The target is an HSP20 family protein from Clostridia, one of the small heat shock proteins. Its sequence is: MTLLPKLWEEPFRLVSSIGNLLDNIDSEFGLWTGYGRTDIYEKDGKLYYEIELPGLKKEDIKARIEDNRLIVQGEIKRDVTINENNYLRMERRYGRFQKSFLLPEQVGEITDKDLEARFEDGVLKIALPLKESIRGKVIDIEIQ

The site combines an exposed β-strand with a largely hydrophobic helical surface. A 68-residue minibinder pairs its first strand with that target strand and rests side chains from its sheet against the helical surface. Its starting sequence is: QELSEEDRELLEELVRYFEKNYDNFFIFFFDYDDGYVFIFFYYDDDGDDYYELFYIKNGKLYPFLYRR

Co-folded model of the target and the binder:
């Protein structure tokens, strides 16, 4: 059963029936929500973002800071040299994405020299400067 | 595949709406029929996650009321 190609070939007729489109997308939705999982942590006066972006090369990724937001964009491209009729199964999700994070107020002034980013093993690691700790002072509470 | 000027303007308006209303969100989009499907993922402070789906074709926006 070739569910995805069938959906592509008939979507125009189904677009006029929004209910059918929602039913199909909802059944597959769990496969879409897992891209770009992100850990954010504070270490040594910096704020780090570690974003999982499997299947990309670093040149496929754009990251910028705009209007107090960290914005990360990319595109997961299908190999166009493979004819669609040759797929026995096509489950990978292809398309473009954008993740947007509002920067916490503790992020300091950002200059070109303060920004660090690298992409290794499918993980984008971005470091931003902090003017003060986000977690604040740790005060242990003694239980009596 | 490039978005037309009309479709790009609609996408930019959608992005500005989500930036105004949500601290963190994730957009995924892909070709669908003769247009584009956009899925916006976000969550509230109660830990529930949400998504909304939009279809853009020929300078028109078709909202899908989708919640999880």
């Amino acid at each position: 059963m070739t569910l995805l190609p069938k959906l592509w070939e008939e979507p125009f007729r189904l677009v006029s029936s929004i209910g059918n489109l929602l039913d199909n997308i909802d059944s597959e939705f769990g496969l879409w929500t897992g891209y770009g999982r992100t850990d954010i942590y504070e270490k040594d006066g910096k704020l780090y973002y570690e974003i999982e972006l499997p299947g990309l090369k670093k040149e496929d990724i754009k990251a910028r800071i705009e209007d107090n937001r960290l914005i990360v964009q990319g595109e997961i491209k299908r190999d166009v040299t493979i004819n669609e009729n040759n797929y026995l199964r096509m489950e990978r999700r292809y398309g473009r994405f954008q993740k947007s994070f509002l920067l916490p107020e503790q992020v300091g002034e950002i200059t070109d020299k303060d920004l660090e980013a690298r992409f290794e093993d499918g993980v984008l690691k971005i470091a931003l400067p902090l003017k003060e700790s986000i977690r604040g002072k740790v005060i242990d509470i003694e239980i009596q | 595949q490039e978005l037309s000027e009309e479709d790009r303007e609609l996408l930019e308006e959608l992005v500005r709406y989500f930036e105004k209303n949500y601290d963190n969100f994730f957009i995924f989009f892909f070709d669908y029929d003769d247009g584009y499907v956009f899925i916006f993922f976000y969550y509230d402070d109660d830990g529930d996650d949400y998504y909304e789906l939009f279809y853009i074709k020929n300078g028109k926006l078709y909202p899908f009321l989708y919640r999880r």

All structures and effects described here are computed predictions, untested by experiment. Each mutant is built on and compared with the reference, the best design so far, which is initially the starting sequence.

What is the effect of D23P/F28P/Y51E on the binder's affinity for the target?

Result: Predicted affinity decreases, and no reliable binding pose emerges. In the reference, binder Asp23 makes backbone hydrogen bonds with target Arg69 and Leu102, Phe28 lies against target Trp32 and Phe97, and Tyr51 touches target Phe29. Proline lacks an amide hydrogen and may disrupt the strand pairing, but the replacements cannot be judged separately.

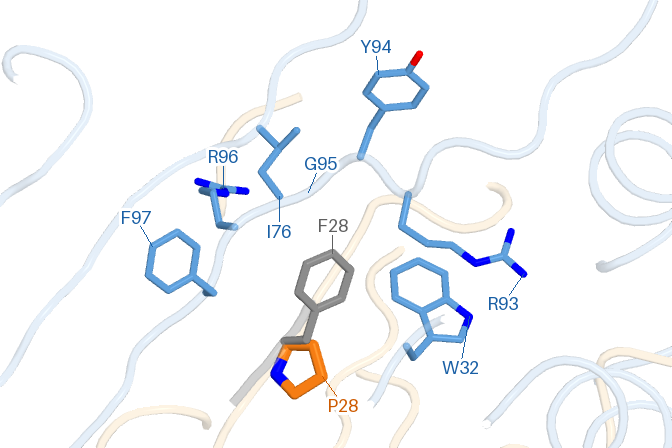
F28P overlaid on the reference pose near target Trp32 and Phe97, with the old side chain gray, the new one orange and target residues blue. Dashes in these pictures mark polar contacts in a single prediction; the text follows the consensus of the predictions, so the two can differ.

Suppose E19S/D31Q were introduced. What would happen to binding?

Result: It is predicted to weaken, leaving the pose uncertain. Glu19, in the binder's helix, rests against target Arg69, and a short, neutral serine may suit that positive neighbor less well. Binder Asp31 has no steady contact to lose.

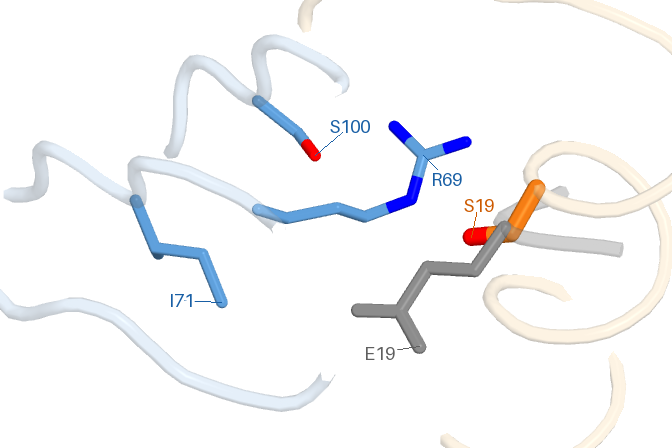
E19S beside target Arg69, Ile71 and Ser100.

Would you expect F25Y/F28Y/F30L to loosen the binder's hold?

Result: Yes, the modelled hold loosens. These first-strand phenylalanines meet target Ser100 and the patch around target Trp32. Added hydroxyls or a lost ring could spoil the fit, but the mutant cannot be placed well enough to tell.

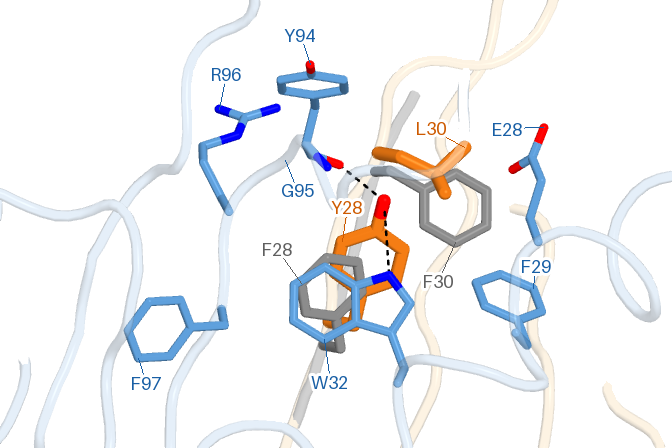
F28Y/F30L near target Glu28, Trp32 and Phe97.

Up, down, or flat: binding after F25L/F26Y?

Result: Down, by prediction, with no dependable pose. Binder Phe25 pairs with the backbone of target Ser100, while Phe26 sits against target Phe97 and Lys99. A tyrosine hydroxyl may be hard to accommodate there, though F25L could equally be responsible.

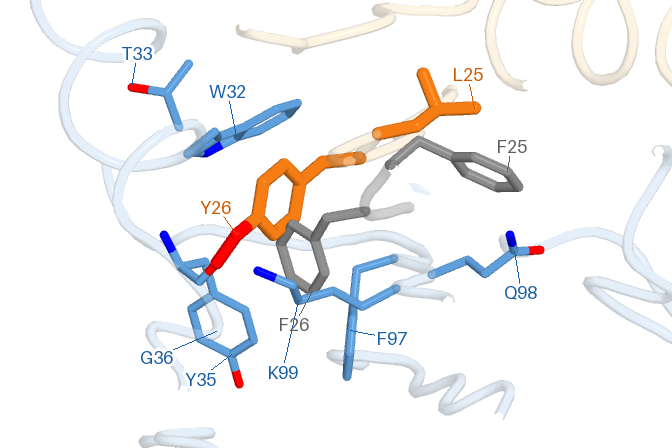
F25L/F26Y near target Tyr35, Phe97 and Lys99.

Would F29A/D31N/Y66R help or hurt the interaction?

Result: Hurt, in the model, and the binder's position becomes unclear. Binder Phe29 normally covers target Arg96, and binder Tyr66 touches target Leu22. Removing one ring and exchanging the other for a charge plausibly costs packing in both regions.

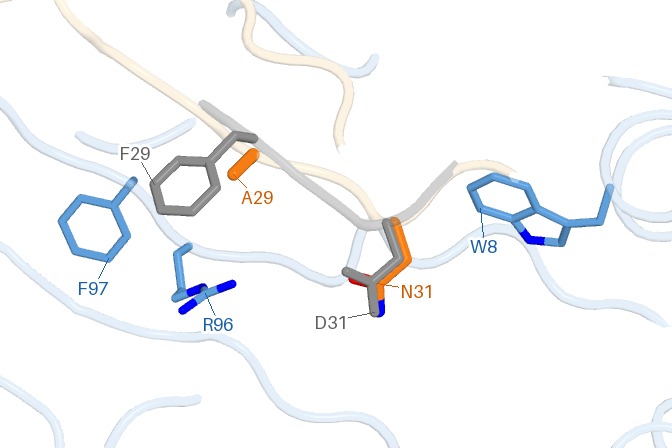
F29A/D31N overlaid on the reference pose near target Trp8, Arg96 and Phe97.

Would you expect D23P alone to help the binder engage the target?

Result: No, it is predicted to hinder engagement, and no trustworthy pose appears. Binder Asp23 sits in the loop entering the first strand, bonded backbone to backbone with target Leu102. Proline's constrained ring probably interferes with that arrangement.

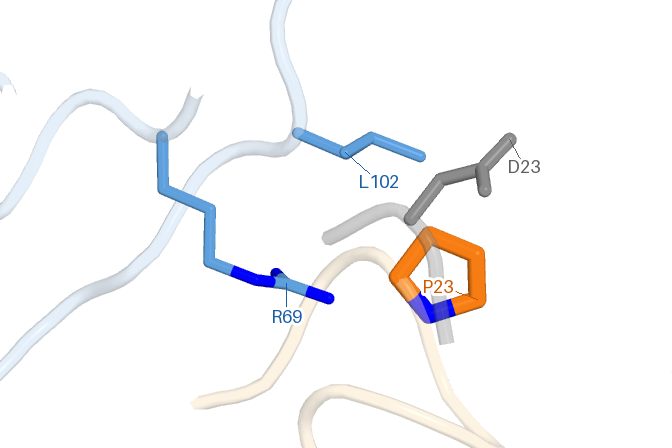
D23P beside target Arg69 and Leu102.

How does Y51L affect the binder's affinity?

Result: Computed affinity decreases. Tyr51, on the binder's third strand, leans on target Phe29. Branched leucine may reach that ring less well, although without a reliable mutant structure the cause stays open.

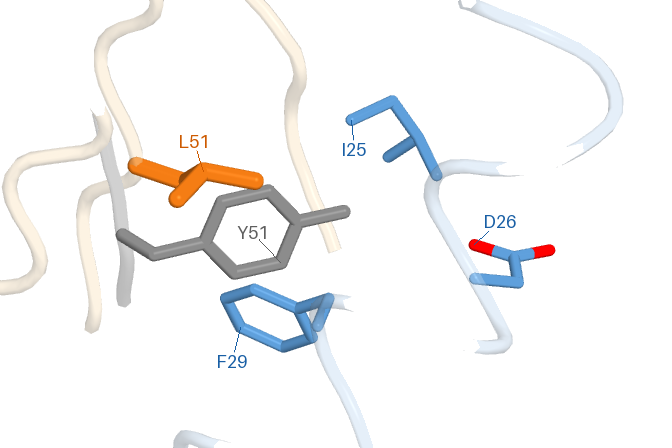
Y51L near target Ile25, Asp26 and Phe29.

Suppose the binder carried F26L/F28V. What would happen to its binding?

Result: It is predicted to improve, and this mutant becomes the reference. Binder Leu26 keeps target Phe97 and Lys99 and adds Tyr35, while Val28 retains only target Trp32. The pose shifts: binder Asp31 gains a salt bridge to target Arg96, binder Phe30 moves from target Trp32 to Glu28, and binder Tyr66 leaves target Leu22. Together, the smaller hydrophobic side chains may let the strand settle better against this aromatic patch.

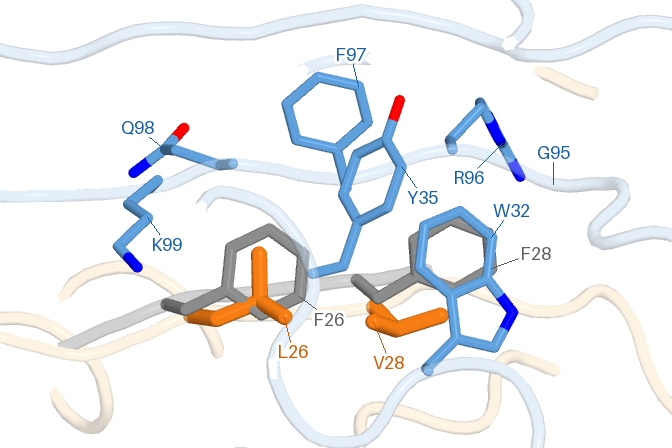
F26L/F28V near target Trp32, Tyr35, Phe97 and Lys99.

Would you expect D23K/L26A/F30Y to loosen the hold on the target?

Result: Yes, the predicted hold loosens greatly, with no convincing pose. Alanine probably cannot fill the space that binder Leu26 occupies among target Tyr35, Phe97 and Lys99. The other replacements affect positions touching target Leu102 and Glu28, however, so none can be singled out.

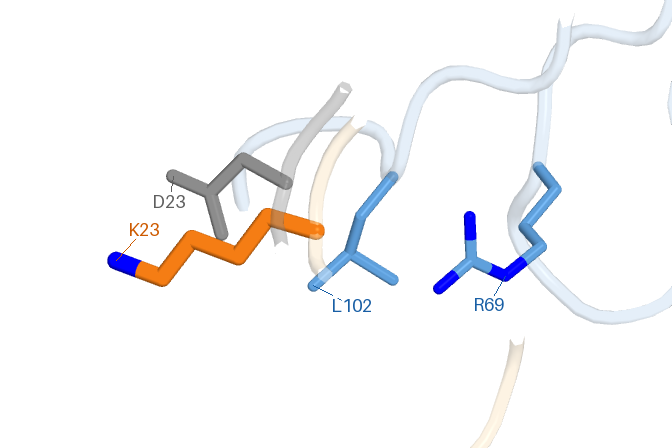
D23K beside target Arg69 and Leu102.

Does binding go up, down, or stay flat after N24E/F29W/K60E?

Result: Up, in the model, and all three are carried forward. Binder Glu24 keeps its contact with target Phe101 and adds a salt bridge to Lys99. Binder Trp29 preserves the backbone bond to target Arg96, and its larger ring extends the packing from Arg96 and Phe97 to Gln98. Either gain could matter, while binder Glu60 makes no steady contact.

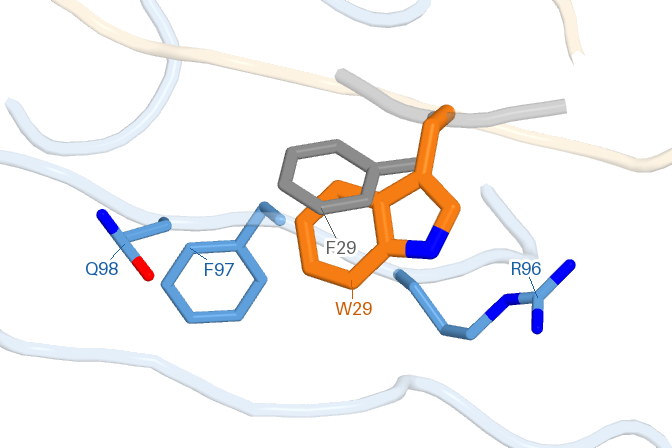
F29W beside target Arg96, Phe97 and Gln98.

Would I27V/Y51K/P63L help or hurt the interaction?

Result: Help, by prediction, making this the reference. Binder Val27 keeps the backbone bond to target Gln98 and now packs against it, Lys51 still touches target Phe29, and fourth-strand Leu63 reaches target Leu22, which proline did not. As the pose shifts, binder Tyr32 and Asp33 hydrogen-bond to target Ser17 and binder Val28 meets target Phe97, while binder Asp31 loses its salt bridge and Phe64 leaves target Ile18 and Leu22. Leucine suits both a strand and a hydrophobic partner, but its contribution is not isolated.

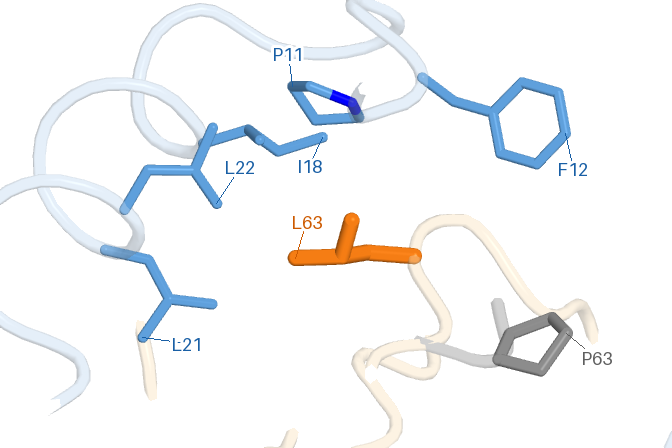
P63L, with the two binders overlaid, near target Ile18, Leu21 and Leu22.

Would you expect E13V/V27L/Y66Q to help the binder engage?

Result: No, modelled engagement seems unaffected, and the reference stays. Binder Leu27 keeps the backbone bond to target Gln98 but loses the packing. Contacts from binder position 13 to target Leu3 and binder Val28 to target Phe97 also lapse, and binder position 66 has none either way. The lost contacts appear to be minor ones.

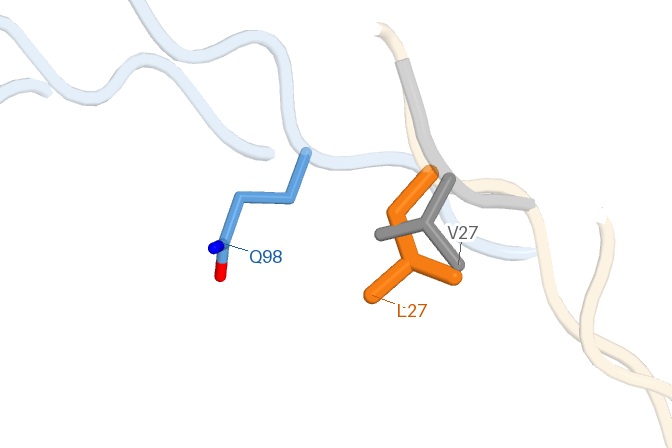
V27L beside target Gln98.

What does E24D/K57R/L61Y do to affinity?

Result: Predicted affinity decreases. Binder Asp24, a carbon shorter than glutamate, loses the salt bridge to target Lys99, suggesting that reach matters as well as charge. Binder Arg57 has no steady partner, but Tyr61 trades target Leu7 for Leu3 and Leu4. Other fourth-strand contacts rearrange, including a lost salt bridge from binder Arg67 to target Asp26, so the cause may be shared.

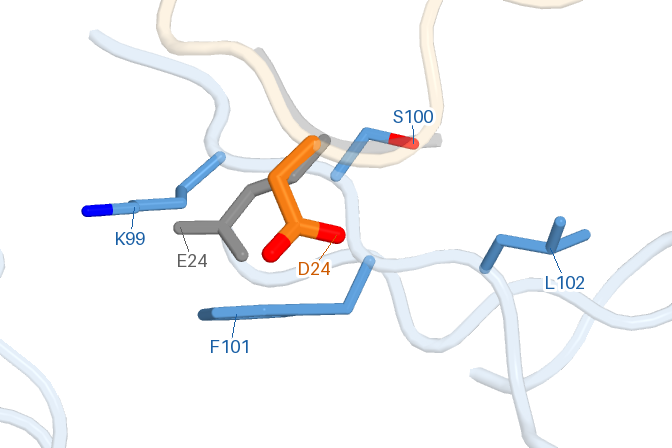
E24D near target Lys99 and Phe101.

Suppose N21F/E24W were introduced. How would binding respond?

Result: It is expected to weaken sharply, with the binder adopting a different pose. Binder Trp24 cannot form the salt bridge to target Lys99, though it still touches that residue, and it leaves target Phe101 for Thr33 and the Tyr35 backbone. Binder position 21 has no steady contact before or after, making E24W the likelier cause.

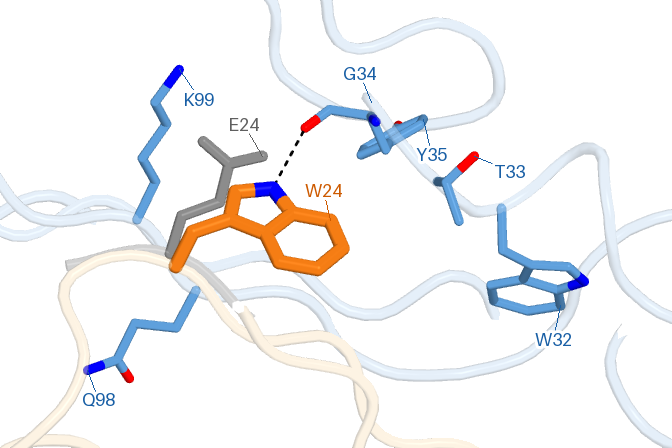
E24W, with the two binders overlaid, near target Thr33, Tyr35 and Lys99.

Would you expect F30Y alone to loosen the binder's hold?

Result: No, it tightens the predicted hold and joins the reference. Binder Tyr30 still rests on target Glu28 and adds a hydrogen bond to it, plausibly because a hydroxyl complements the carboxylate. Elsewhere, binder Tyr55 gains contact with target Ser17 and binder Leu65 with target Leu22, while binder Tyr32 loses its bond to Ser17. The earlier loss with D23K/L26A/F30Y therefore probably stems from the other replacements.

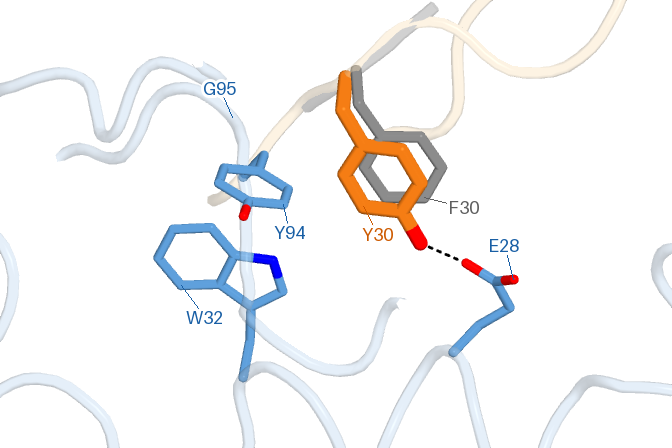
F30Y near target Glu28, Trp32 and Tyr94.

Up, down, or flat: binding after W29D?

Result: Down, as computed. Binder Asp29 keeps the backbone bond and gains a salt bridge to target Arg96, but gives up target Phe97 and Gln98. Binder Glu2 also loses its own bridge to Arg96, so the mutant apparently swaps one ion pair for another while sacrificing broad packing.

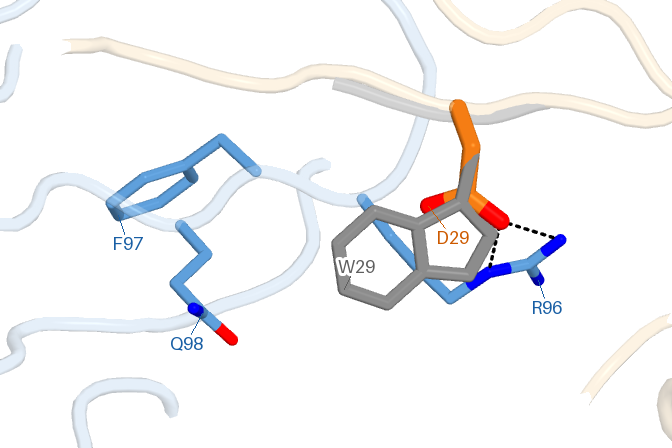
W29D beside target Arg96, Phe97 and Gln98.

Would F64Y help or hurt the interaction?

Result: Neither, really, in the prediction, so the reference is unchanged. Neither ring at this fourth-strand position touches the target steadily. A backbone hydrogen bond appears between binder Gln1 and target Arg96, without evident benefit.

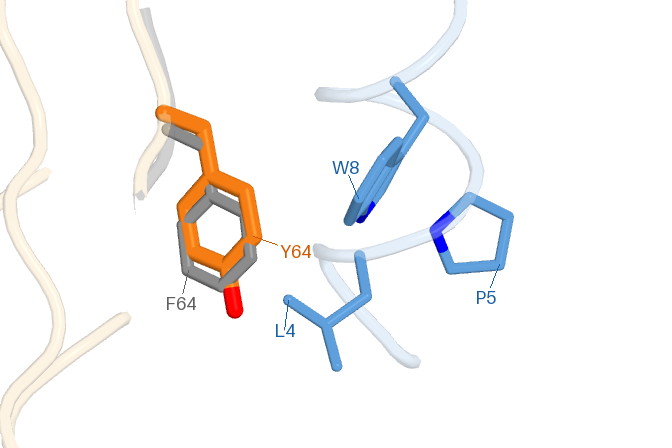
F64Y with target Leu4, Pro5 and Trp8.

Would you expect Y55N to help the binder engage the target?

Result: No, it is predicted to hinder engagement severely. Binder Tyr55, on the third strand, covers target Ser17 and Leu21, whereas the small, polar asparagine holds neither. Binder Asp33 also loses its bond to target Ser17, and links from binder Glu2 and Val28 to the target strand lapse, suggesting that the ring steadies the wider interface.

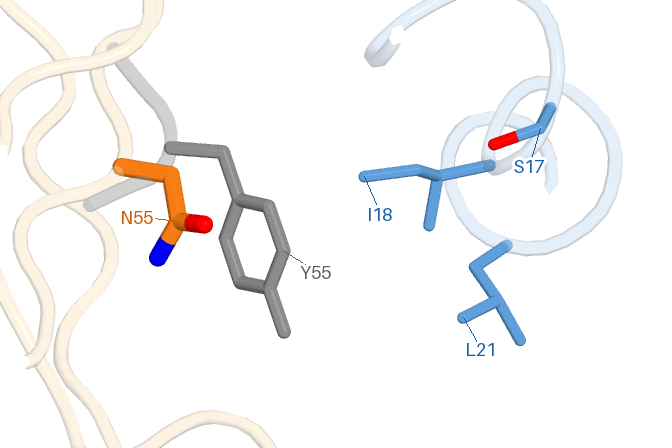
Y55N near target Ser17, Ile18 and Leu21.

What is the effect of F18H/V37A/K51W on affinity?

Result: Predicted affinity decreases greatly, and the pose shifts. Ala37, on the binder's second strand, only grazes target Leu21, where valine sat snugly. Binder Trp51 adds target Ile25 to Phe29, but its bulk may displace the sheet. Binder position 18 has no steady target contact, though histidine could disturb the fold. These effects cannot be separated.

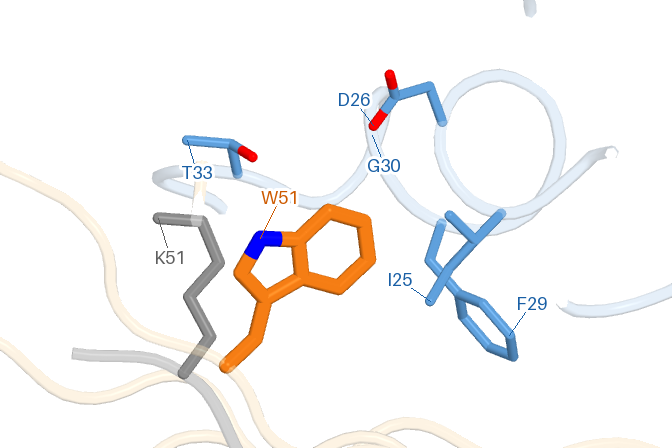
K51W near target Ile25, Phe29 and Thr33.

The best design overall carries N24E/F26L/I27V/F28V/F29W/F30Y/Y51K/K60E/P63L and is predicted to bind far better than the start. Its sequence is: QELSEEDRELLEELVRYFEKNYDEFLVVWYDYDDGYVFIFFYYDDDGDDYKELFYIKNGELYLFLYRR

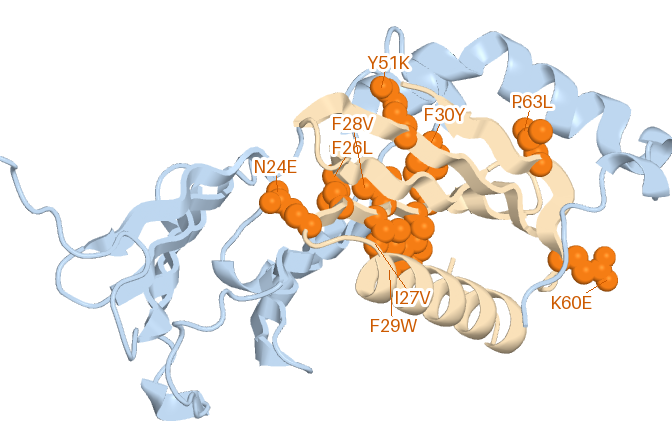
The whole final complex, with the target pale blue, the binder pale orange and side chains that differ from the start as orange spheres.

The predictions favor a binder whose positions 23, 25, 27 and 29 pair through the backbone with target Leu102, Ser100, Gln98 and Arg96. Along this strand they favor glutamate at 24 to reach target Lys99, a broad aromatic at 29, and tyrosine at 30 to hydrogen-bond with target Glu28. Moderate hydrophobic side chains at 26 and 28, supported as a pair, suit the target's Trp32, Tyr35 and Phe97 patch.

Against the helical surface, the predictions favor keeping binder Tyr55 over target Ser17 and Leu21. With less direct evidence, they also favor valine at 37 and leucine at 63 around target Leu21 and Leu22. They disfavor proline at 23, leucine in place of tyrosine at 51, and small polar residues at 29 or 55, even when a new salt bridge results. Mutants with aspartate or tryptophan at 24, or alanine at 26 or 37, also fare worse, although each carries other replacements.